Q: Which surface of the target, cysteine dioxygenase from Taphrinales, does this 63-residue minibinder cover?

A: It lies across strands near the target's C-terminus and the loops beside them. Every structure and binding outcome here is computed rather than measured.

Q: The target sequence is: MSIDRSVKQNPFQQLVADIHSCLGADAGIDTSDAHLQQLQQIMHDYTSCESDWIKYALEEPTRSYTRNLVSNVNGKANLLVLVWNPRRQSPAHCHSSAHCLMKVLKGTLNETLYAWPRGAKPMEPGKPQEATQELDEHENDEDEDGEGLQVTRITDYDKDQVAYINDALGVHRISNQTDEIAVSLHLYTPPWASKYGCQIFDERTGHAHRVAQCGFYSVDGIKCV

The starting binder is: QEEPPEYIAEFRKDGEKIAIYRINGELRFFRVYKDGTEEEQPDVDESQIPPELLEAIENLFPA

Predicted starting complex, target first:
């Protein structure tokens, strides 16, 4: 696909185009360290301007946040805008062996990072989600410990800051701890959470549940029914 | 119709693995046995889903 040169340049759309160029047009799910450094730089170089991305930032007061797909990057990633209602948060969750970059576009978001619960381990990169079912059987012994998730780091991210996580670093919860709407841009590559799902964890007990279906509130600014 | 059930999530209830599917817009619940066979559990409903899982399903997680 080529970029249409007749469209007035929107810096957010340039960010999207740069991500496409970084990951390339050919099929493939692998993301190298060199690609990660480039993606982080692309994310850092954009200065958030609300009018650039507002079409993707759909609010829904009855949810904790919305997930709005901007691009699937030829199947190599999911690029999403998330809109966080005041005082709401994600569950503690893993990333299904994918890389996750999060840039705050508006407001402030808190990341609480946890060590993996005892007896659980990250999925090996490149393995299908079915290997995670073996981990579920191992966790039966660990559910009886009753200990909660162990916090390893807490970080507030302000507008234009970029966070990174993968399963080797742990699991995390993202929270909007303010009374205002927050908005973030997320890049997941490869798009395995969308394809295979992932696990969520009860913060107090460390108990895991598997979520197999991760959908979108909207695609290209149009709400899904 | 002919569309396969949409697998949504799974949890444990009373030691049993329960799979959640969306079928014709409705959530339906199936006990999953170790051999991979599944048996519908019509007595299980949304109120028995762990609260954190129900919220994740509603938000179409992850973040």
């Amino acid at each position: 696909m080529s970029i249409d040169r007749s469209v007035k340049q929107n810096p957010f759309q340039q960010l999207v185009a740069d991500i496409h160029s970084c990951l390339g047009a050919d099929a493939g799910i692998d993301t190298s360290d060199a690609h990660l450094q480039q993606l982080q730089q692309i994310m850092h170089d954009y200065t958030s301007c609300e009018s650039d991305w507002i079409k993707y930032a759909l609010e829904e007061p009855t949810r904790s946040y919305t997930r709005n797909l901007v691009s699937n990057v030829n199947g190599k990633a999911n690029l999403l805008v998330l809109v966080w209602n005041p005082r709401r948060q994600s569950p503690a969750h893993c990333h299904s062996s994918a890389h996750c970059l999060m840039k705050v576009l508006k407001g402030t978001l808190n990341e609480t990072l946890y060590a993996w619960p005892r007896g659980a381990k990250p999925m090996e990169p490149g393995k299908p989600q079915e290997a995670t079912q073996e981990l579920d059987e191992h966790e039966n012994d660990e559910d009886e410990d009753g200990e909660g998730l162990q916090v390893t780091r807490i970080t507030d991210y302000d507008k234009d800051q970029v966070a990174y996580i993968n399963d080797a670093l742990g699991v995390h919860r993202i929270s909007n701890q303010t009374d205002e709407i927050a908005v973030s841009l997320h890049l997941y590559t490869p798009p395995w959470a969308s394809k295979y799902g992932c696990q969520i964890f009860d913060e107090r007990t460390g108990h895991a549940h598997r979520v197999a279906q991760c959908g979108f509130y909207s695609v290209d600014g149009i709400k899904c029914v | 119709q002919e569309e396969p059930p949409e697998y949504i999530a799974e949890f444990r209830k009373d030691g049993e693995k329960i799979a959640i599917y969306r079928i014709n817009g409705e959530l339906r619940f199936f006990r999953v046995y170790k051999d991979g066979t599944e048996e519908e559990q019509p007595d299980v409903d949304e109120s028995q889903i762990p609260p954190e899982l129900l919220e994740a399903i509603e938000n179409l997680f992850p973040a």

How do they meet?

A: The binder's first strand pairs with the target's backbone at Arg210 and Ala212. Its helix lies over target Ile200 and His209 and reaches the loop holding Arg63 and Ser64. This design is the first baseline, and each mutation is made on the best design so far.

Q: After Pro50→Arg, does the binder hold the target more or less avidly?

A: Less avidly, the prediction suggests. Binder Pro50, in a loop, packs against target His209; with arginine, no reliable binding pose emerges. A long, charged side chain probably cannot replace that compact, rigid ring.

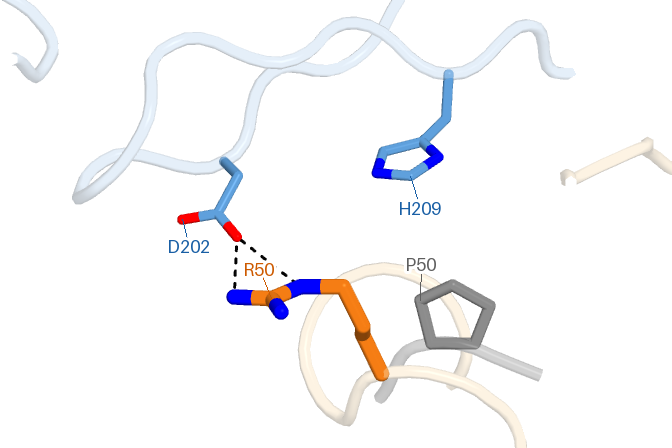
Pro50→Arg beside target Asp202 and His209, with the old side chain gray, the new one orange and target residues blue. Each close-up shows one of several predicted models, with close polar atoms joined by dashes; some don't hold up in repeat predictions, and the text doesn't count them.

Q: How would you describe the impact of Glu55→His?

A: Strongly positive, as predicted, so this becomes the baseline. In the binder's helix, Glu55 hydrogen-bonds to target Ser64 and forms a salt bridge with Arg88, whereas histidine finds no lasting partner. The binder shifts: its Asn59 replaces Glu58 in bonding to target Arg63, and its Leu53 leaves target Ile200. The gain may come from this repositioning, though the contacts alone do not explain its size.

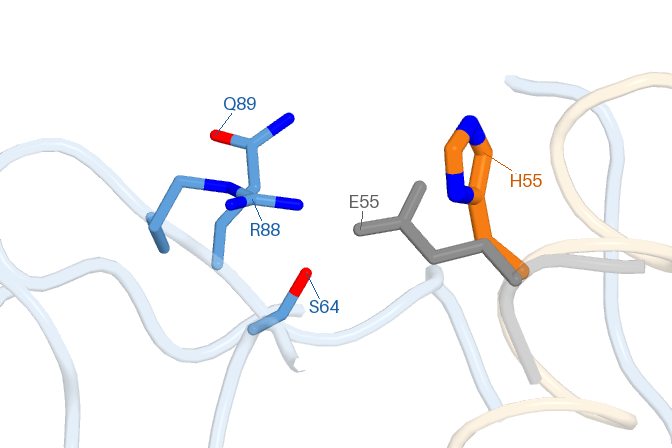
Glu55→His with target Ser64, Arg88 and Gln89.

Q: Following Gly15→Ser, how does the binder compare with the baseline?

A: It is expected to bind comparably, and the baseline stays. Neither residue keeps hold of the target from this binder loop, which may be why the swap matters little.

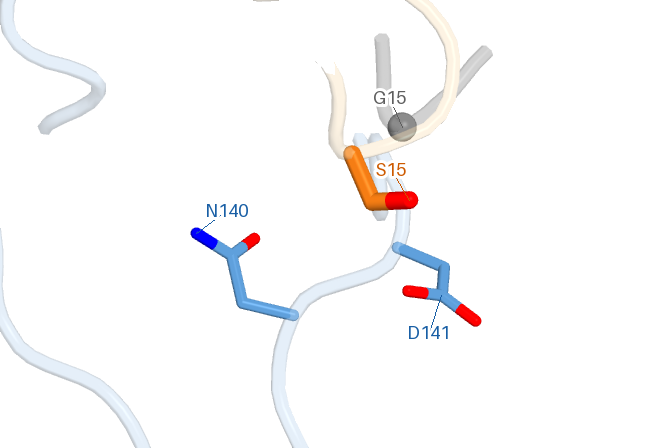
Gly15→Ser with target Asn140 and Asp141.

Q: Does Glu58→Ala damage the interface?

A: Yes, predicted binding suffers greatly. Both residues only graze target Arg63 from the helix. Binder Asn59 loses its backbone hydrogen bond to that arginine, although His55 gains contacts with target Gln89 and Ser90, and Leu53 regains Ile200. Glutamate may supply a useful negative charge near Arg63, but so large a loss is not obvious from the contacts.

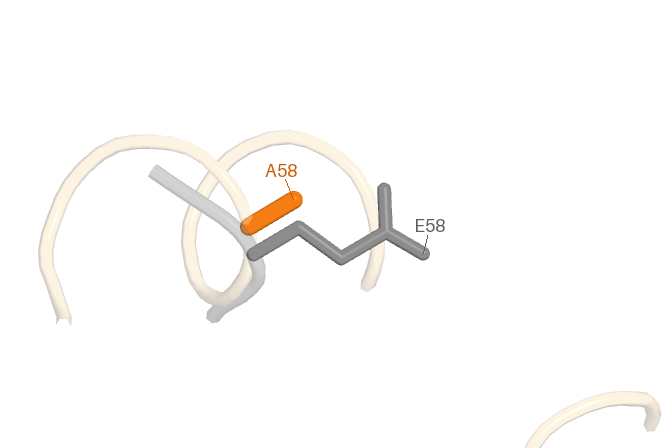
Glu58→Ala, with no target residue near enough to be drawn.

Q: Would a Leu53→Met variant lose grip on the target?

A: Yes, its modelled grip loosens sharply. Leu53 sits in the binder's helix against target His209, and methionine leaves the complex without a dependable arrangement. Both are hydrophobic, so leucine's branched shape probably matters.

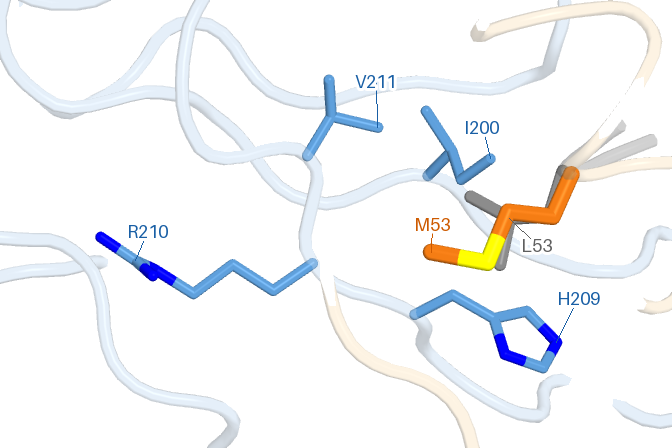
Leu53→Met with target Ile200, His209, Arg210 and Val211.

Q: Is Ala9→Pro a favourable change?

A: No, it is predicted to be very unfavourable. Binder Ala9 only brushes target Arg210, Val211 and Ala212, but it lies between the two residues that pair with the target's backbone. With proline, the binder's placement becomes uncertain. Proline lacks a backbone NH and restricts the chain, so it plausibly distorts this strand.

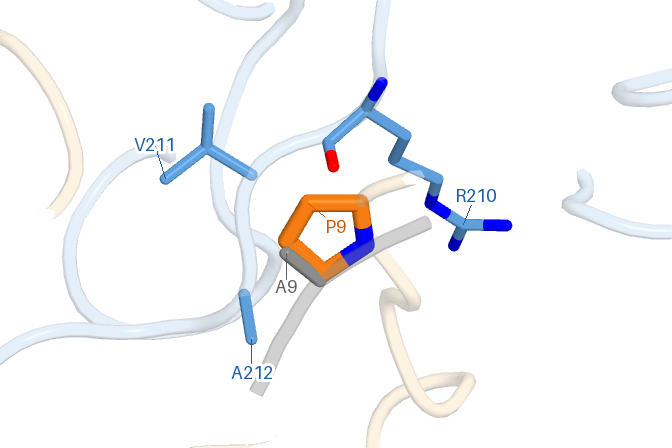
Ala9→Pro with target Arg210, Val211 and Ala212.

Q: With Ala56→Leu, is binding more or less avid?

A: Much less avid, by the prediction. Ala56 rests its methyl group on target Ile200, while the leucine variant has no convincing docked position. The helix probably sits too close here for a large side chain.

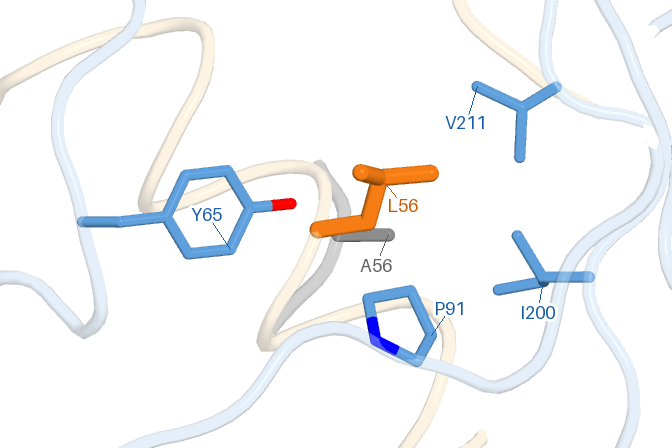
Ala56→Leu with target Tyr65, Pro91, Ile200 and Val211.

Q: And the impact of Ala56→Val?

A: Negative in the model, though less severe. Valine keeps target Ile200 and adds Pro91, but the binder moves. Its Phe11 loses target His209, its Asn59 loses the bond to Arg63, and its Glu52 trades a salt bridge with Arg173 for a place by His209 and the like-charged Asp202. Both substitutions suggest that extra bulk displaces the helix.

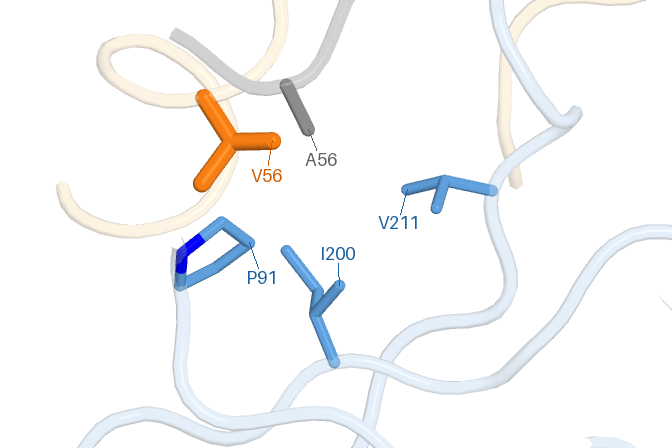
Ala56→Val with target Pro91, Ile200 and Val211.

Q: How does Glu52→Asp compare with the baseline?

A: Its computed binding is similar, so it is not kept. The shorter acid retains the helix's salt bridge with target Arg173 and adds a hydrogen bond to the backbone of Glu203. It also presses against negatively charged Asp202, so attraction and repulsion may cancel.

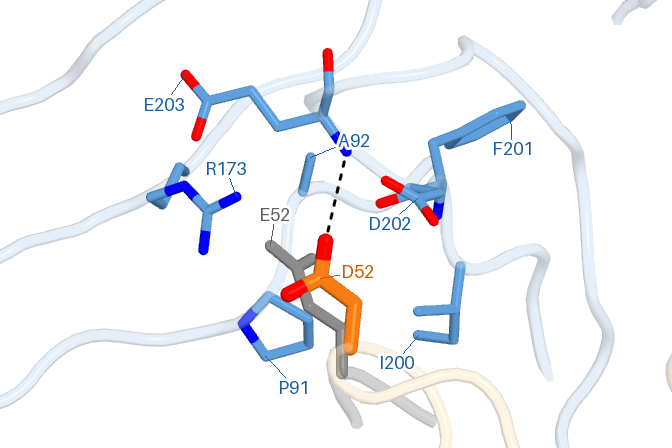
Glu52→Asp with nearby target residues, including Arg173, Asp202 and Glu203.

Q: Does Phe61→Tyr harm the interface?

A: No, it is predicted to benefit binding and joins His55 in the baseline. In the binder's final loop, either ring lies against target Gln213 while the backbone bonds to target Arg63. Tyrosine adds hydrogen bonds to the backbone of Ala212 and Gln213, presumably through its hydroxyl, which suits an exposed stretch of main chain. Binder Glu10 also picks up contact with target Ala131.

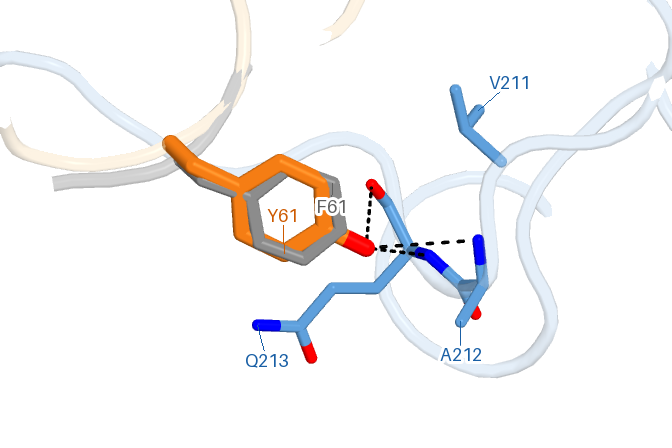
Phe61→Tyr with target Val211, Ala212 and Gln213.

Q: Would Pro50→Leu cost the binder its grip?

A: Yes, a far looser grip is expected. Proline's contact with target His209 gives way to no trustworthy pose. Since charged arginine and hydrophobic leucine both fare poorly, proline's compactness or its shaping of the loop seems to be what counts.

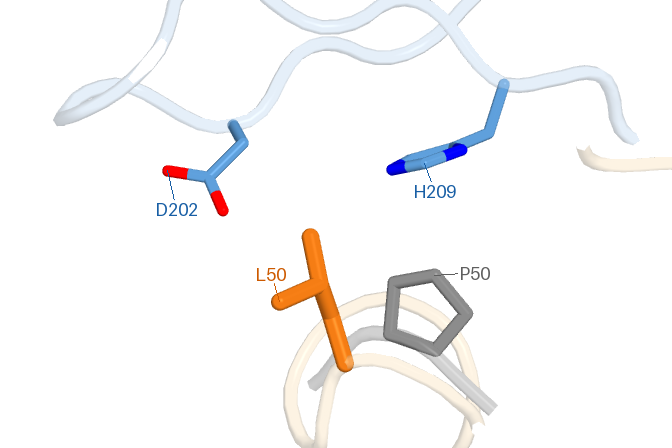
Pro50→Leu laid onto the earlier design's pose, with target Asp202 and His209.

Q: Is Glu52→Ile favourable?

A: No, the prediction is strongly unfavourable. In the current baseline, binder Glu52 lies against target Asp202, acid beside acid. Isoleucine removes that charge, yet the binder finds no clear seat. A bulky, branched hydrophobe may fit badly on this polar patch.

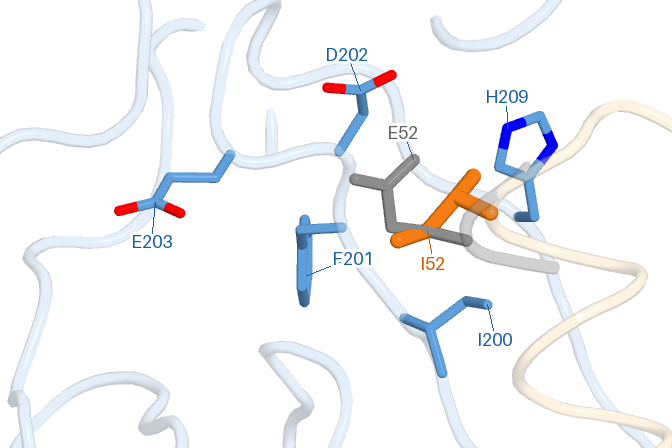
Glu52→Ile with target Ile200, Phe201, Asp202, Glu203 and His209.

Q: After Glu52→His, is the binder more or less avid?

A: Far less, according to the model. Histidine also removes the acid beside target Asp202, and again no pose is well supported. As histidine is polar, bulk and shape look a likelier problem than hydrophobicity alone.

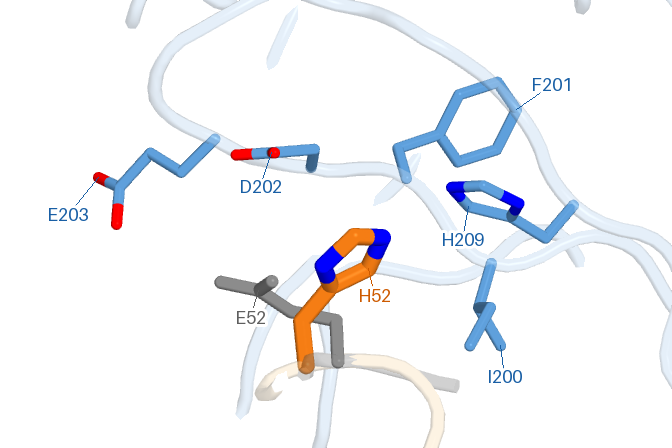
Glu52→His with target Ile200, Phe201, Asp202, Glu203 and His209.

Q: What impact does Leu60→Glu have?

A: A large negative one is predicted. At the end of the binder's helix, Leu60 nestles against target Val211 and Cys214 and makes a backbone hydrogen bond with Gly215. Glutamate only skims the area, probably because charge suits this nonpolar patch poorly. The binder shifts, its Glu10 losing target Ala131 and its Phe11 losing His209, and new contacts with target Tyr65 and Ile200 evidently do not compensate.

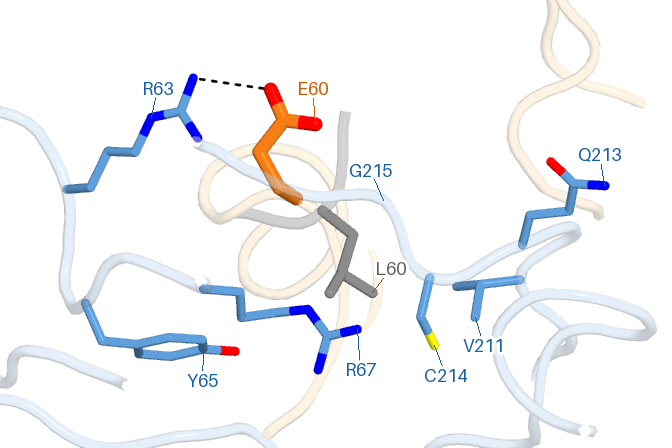
Leu60→Glu with nearby target residues, including Arg63, Val211, Cys214 and Gly215.

Q: Following Glu52→Ala, how does binding compare with the baseline?

A: It is predicted to be better, and the mutation is carried forward. Alanine still touches target Asp202 but brings no like charge. It probably relieves the repulsion that both acids face there, without the awkward bulk of isoleucine or histidine.

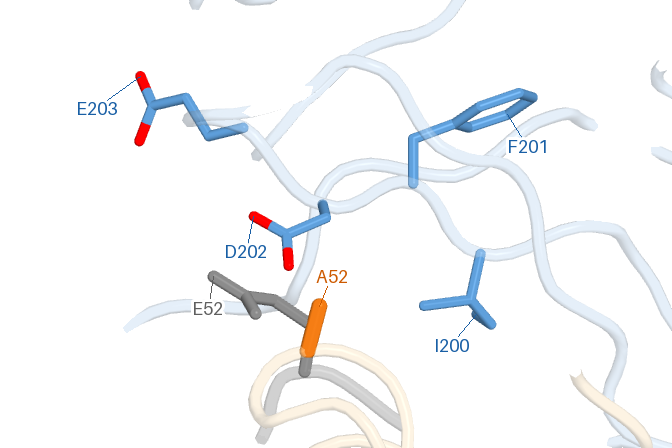
Glu52→Ala with target Ile200, Phe201, Asp202 and Glu203.

Q: Does Ala63→Arg damage the interface?

A: Yes, computed binding suffers. The binder's terminal alanine lightly touches target Arg63, while arginine keeps no stable contact. Elsewhere, binder Arg12 meets target Glu137 and binder Lys17 forms a salt bridge with Glu134, without rescuing the design. Repulsion between the two arginines is possible, but the contacts do not establish it.

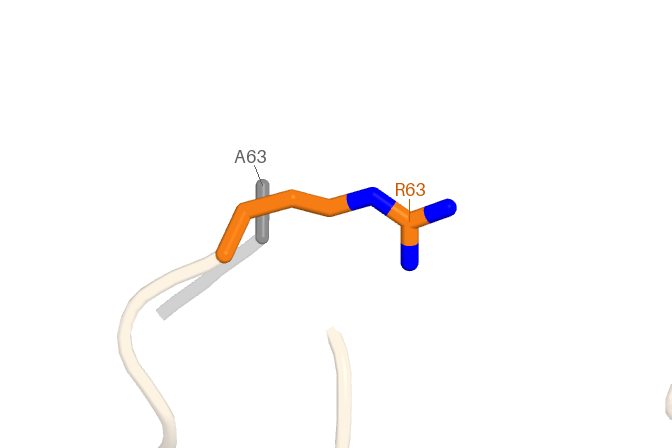
Binder Ala63→Arg, with no target residue close enough to show.

Q: Which design is best overall?

A: Glu52→Ala/Glu55→His/Phe61→Tyr, predicted to bind far better than the start, with a confidently modelled interface. In it, binder His55 does engage the target, bonding to Ser64 and the Gln89 backbone and resting on Ser90.

Its sequence is: QEEPPEYIAEFRKDGEKIAIYRINGELRFFRVYKDGTEEEQPDVDESQIPPALLHAIENLYPA

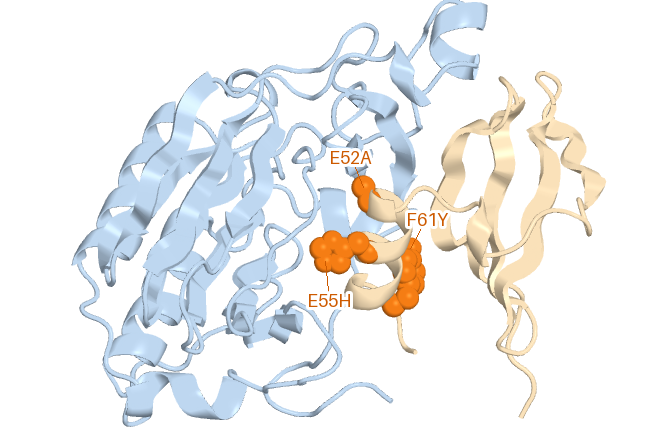
The whole final complex, with the target pale blue, the binder pale orange and side chains that differ from the start as orange spheres.

Q: What does this target want from a binder?

A: The predictions favour an undistorted binder strand, with Ile8 and Glu10 pairing with the backbone of target Ala212 and Arg210. Binder Phe11, Pro50 and Leu53 gather around target His209, the last two apparently needing their particular shapes. Along the helix, the preference is for alanine at 52 against target Asp202, alanine at 56 against Ile200, and hydrophobic Leu60 on Val211 and Cys214. Binder His55, Glu58 and Asn59 suit the region around target Arg63 and Ser64, while Tyr61 offers both a ring and a hydrogen-bonding group at Gln213.

They disfavour, in the binder, proline at 9, bulk at 52 or 56, replacing Pro50 or Leu53, trimming Glu58 to alanine, an acid at 60 and arginine at the C-terminus.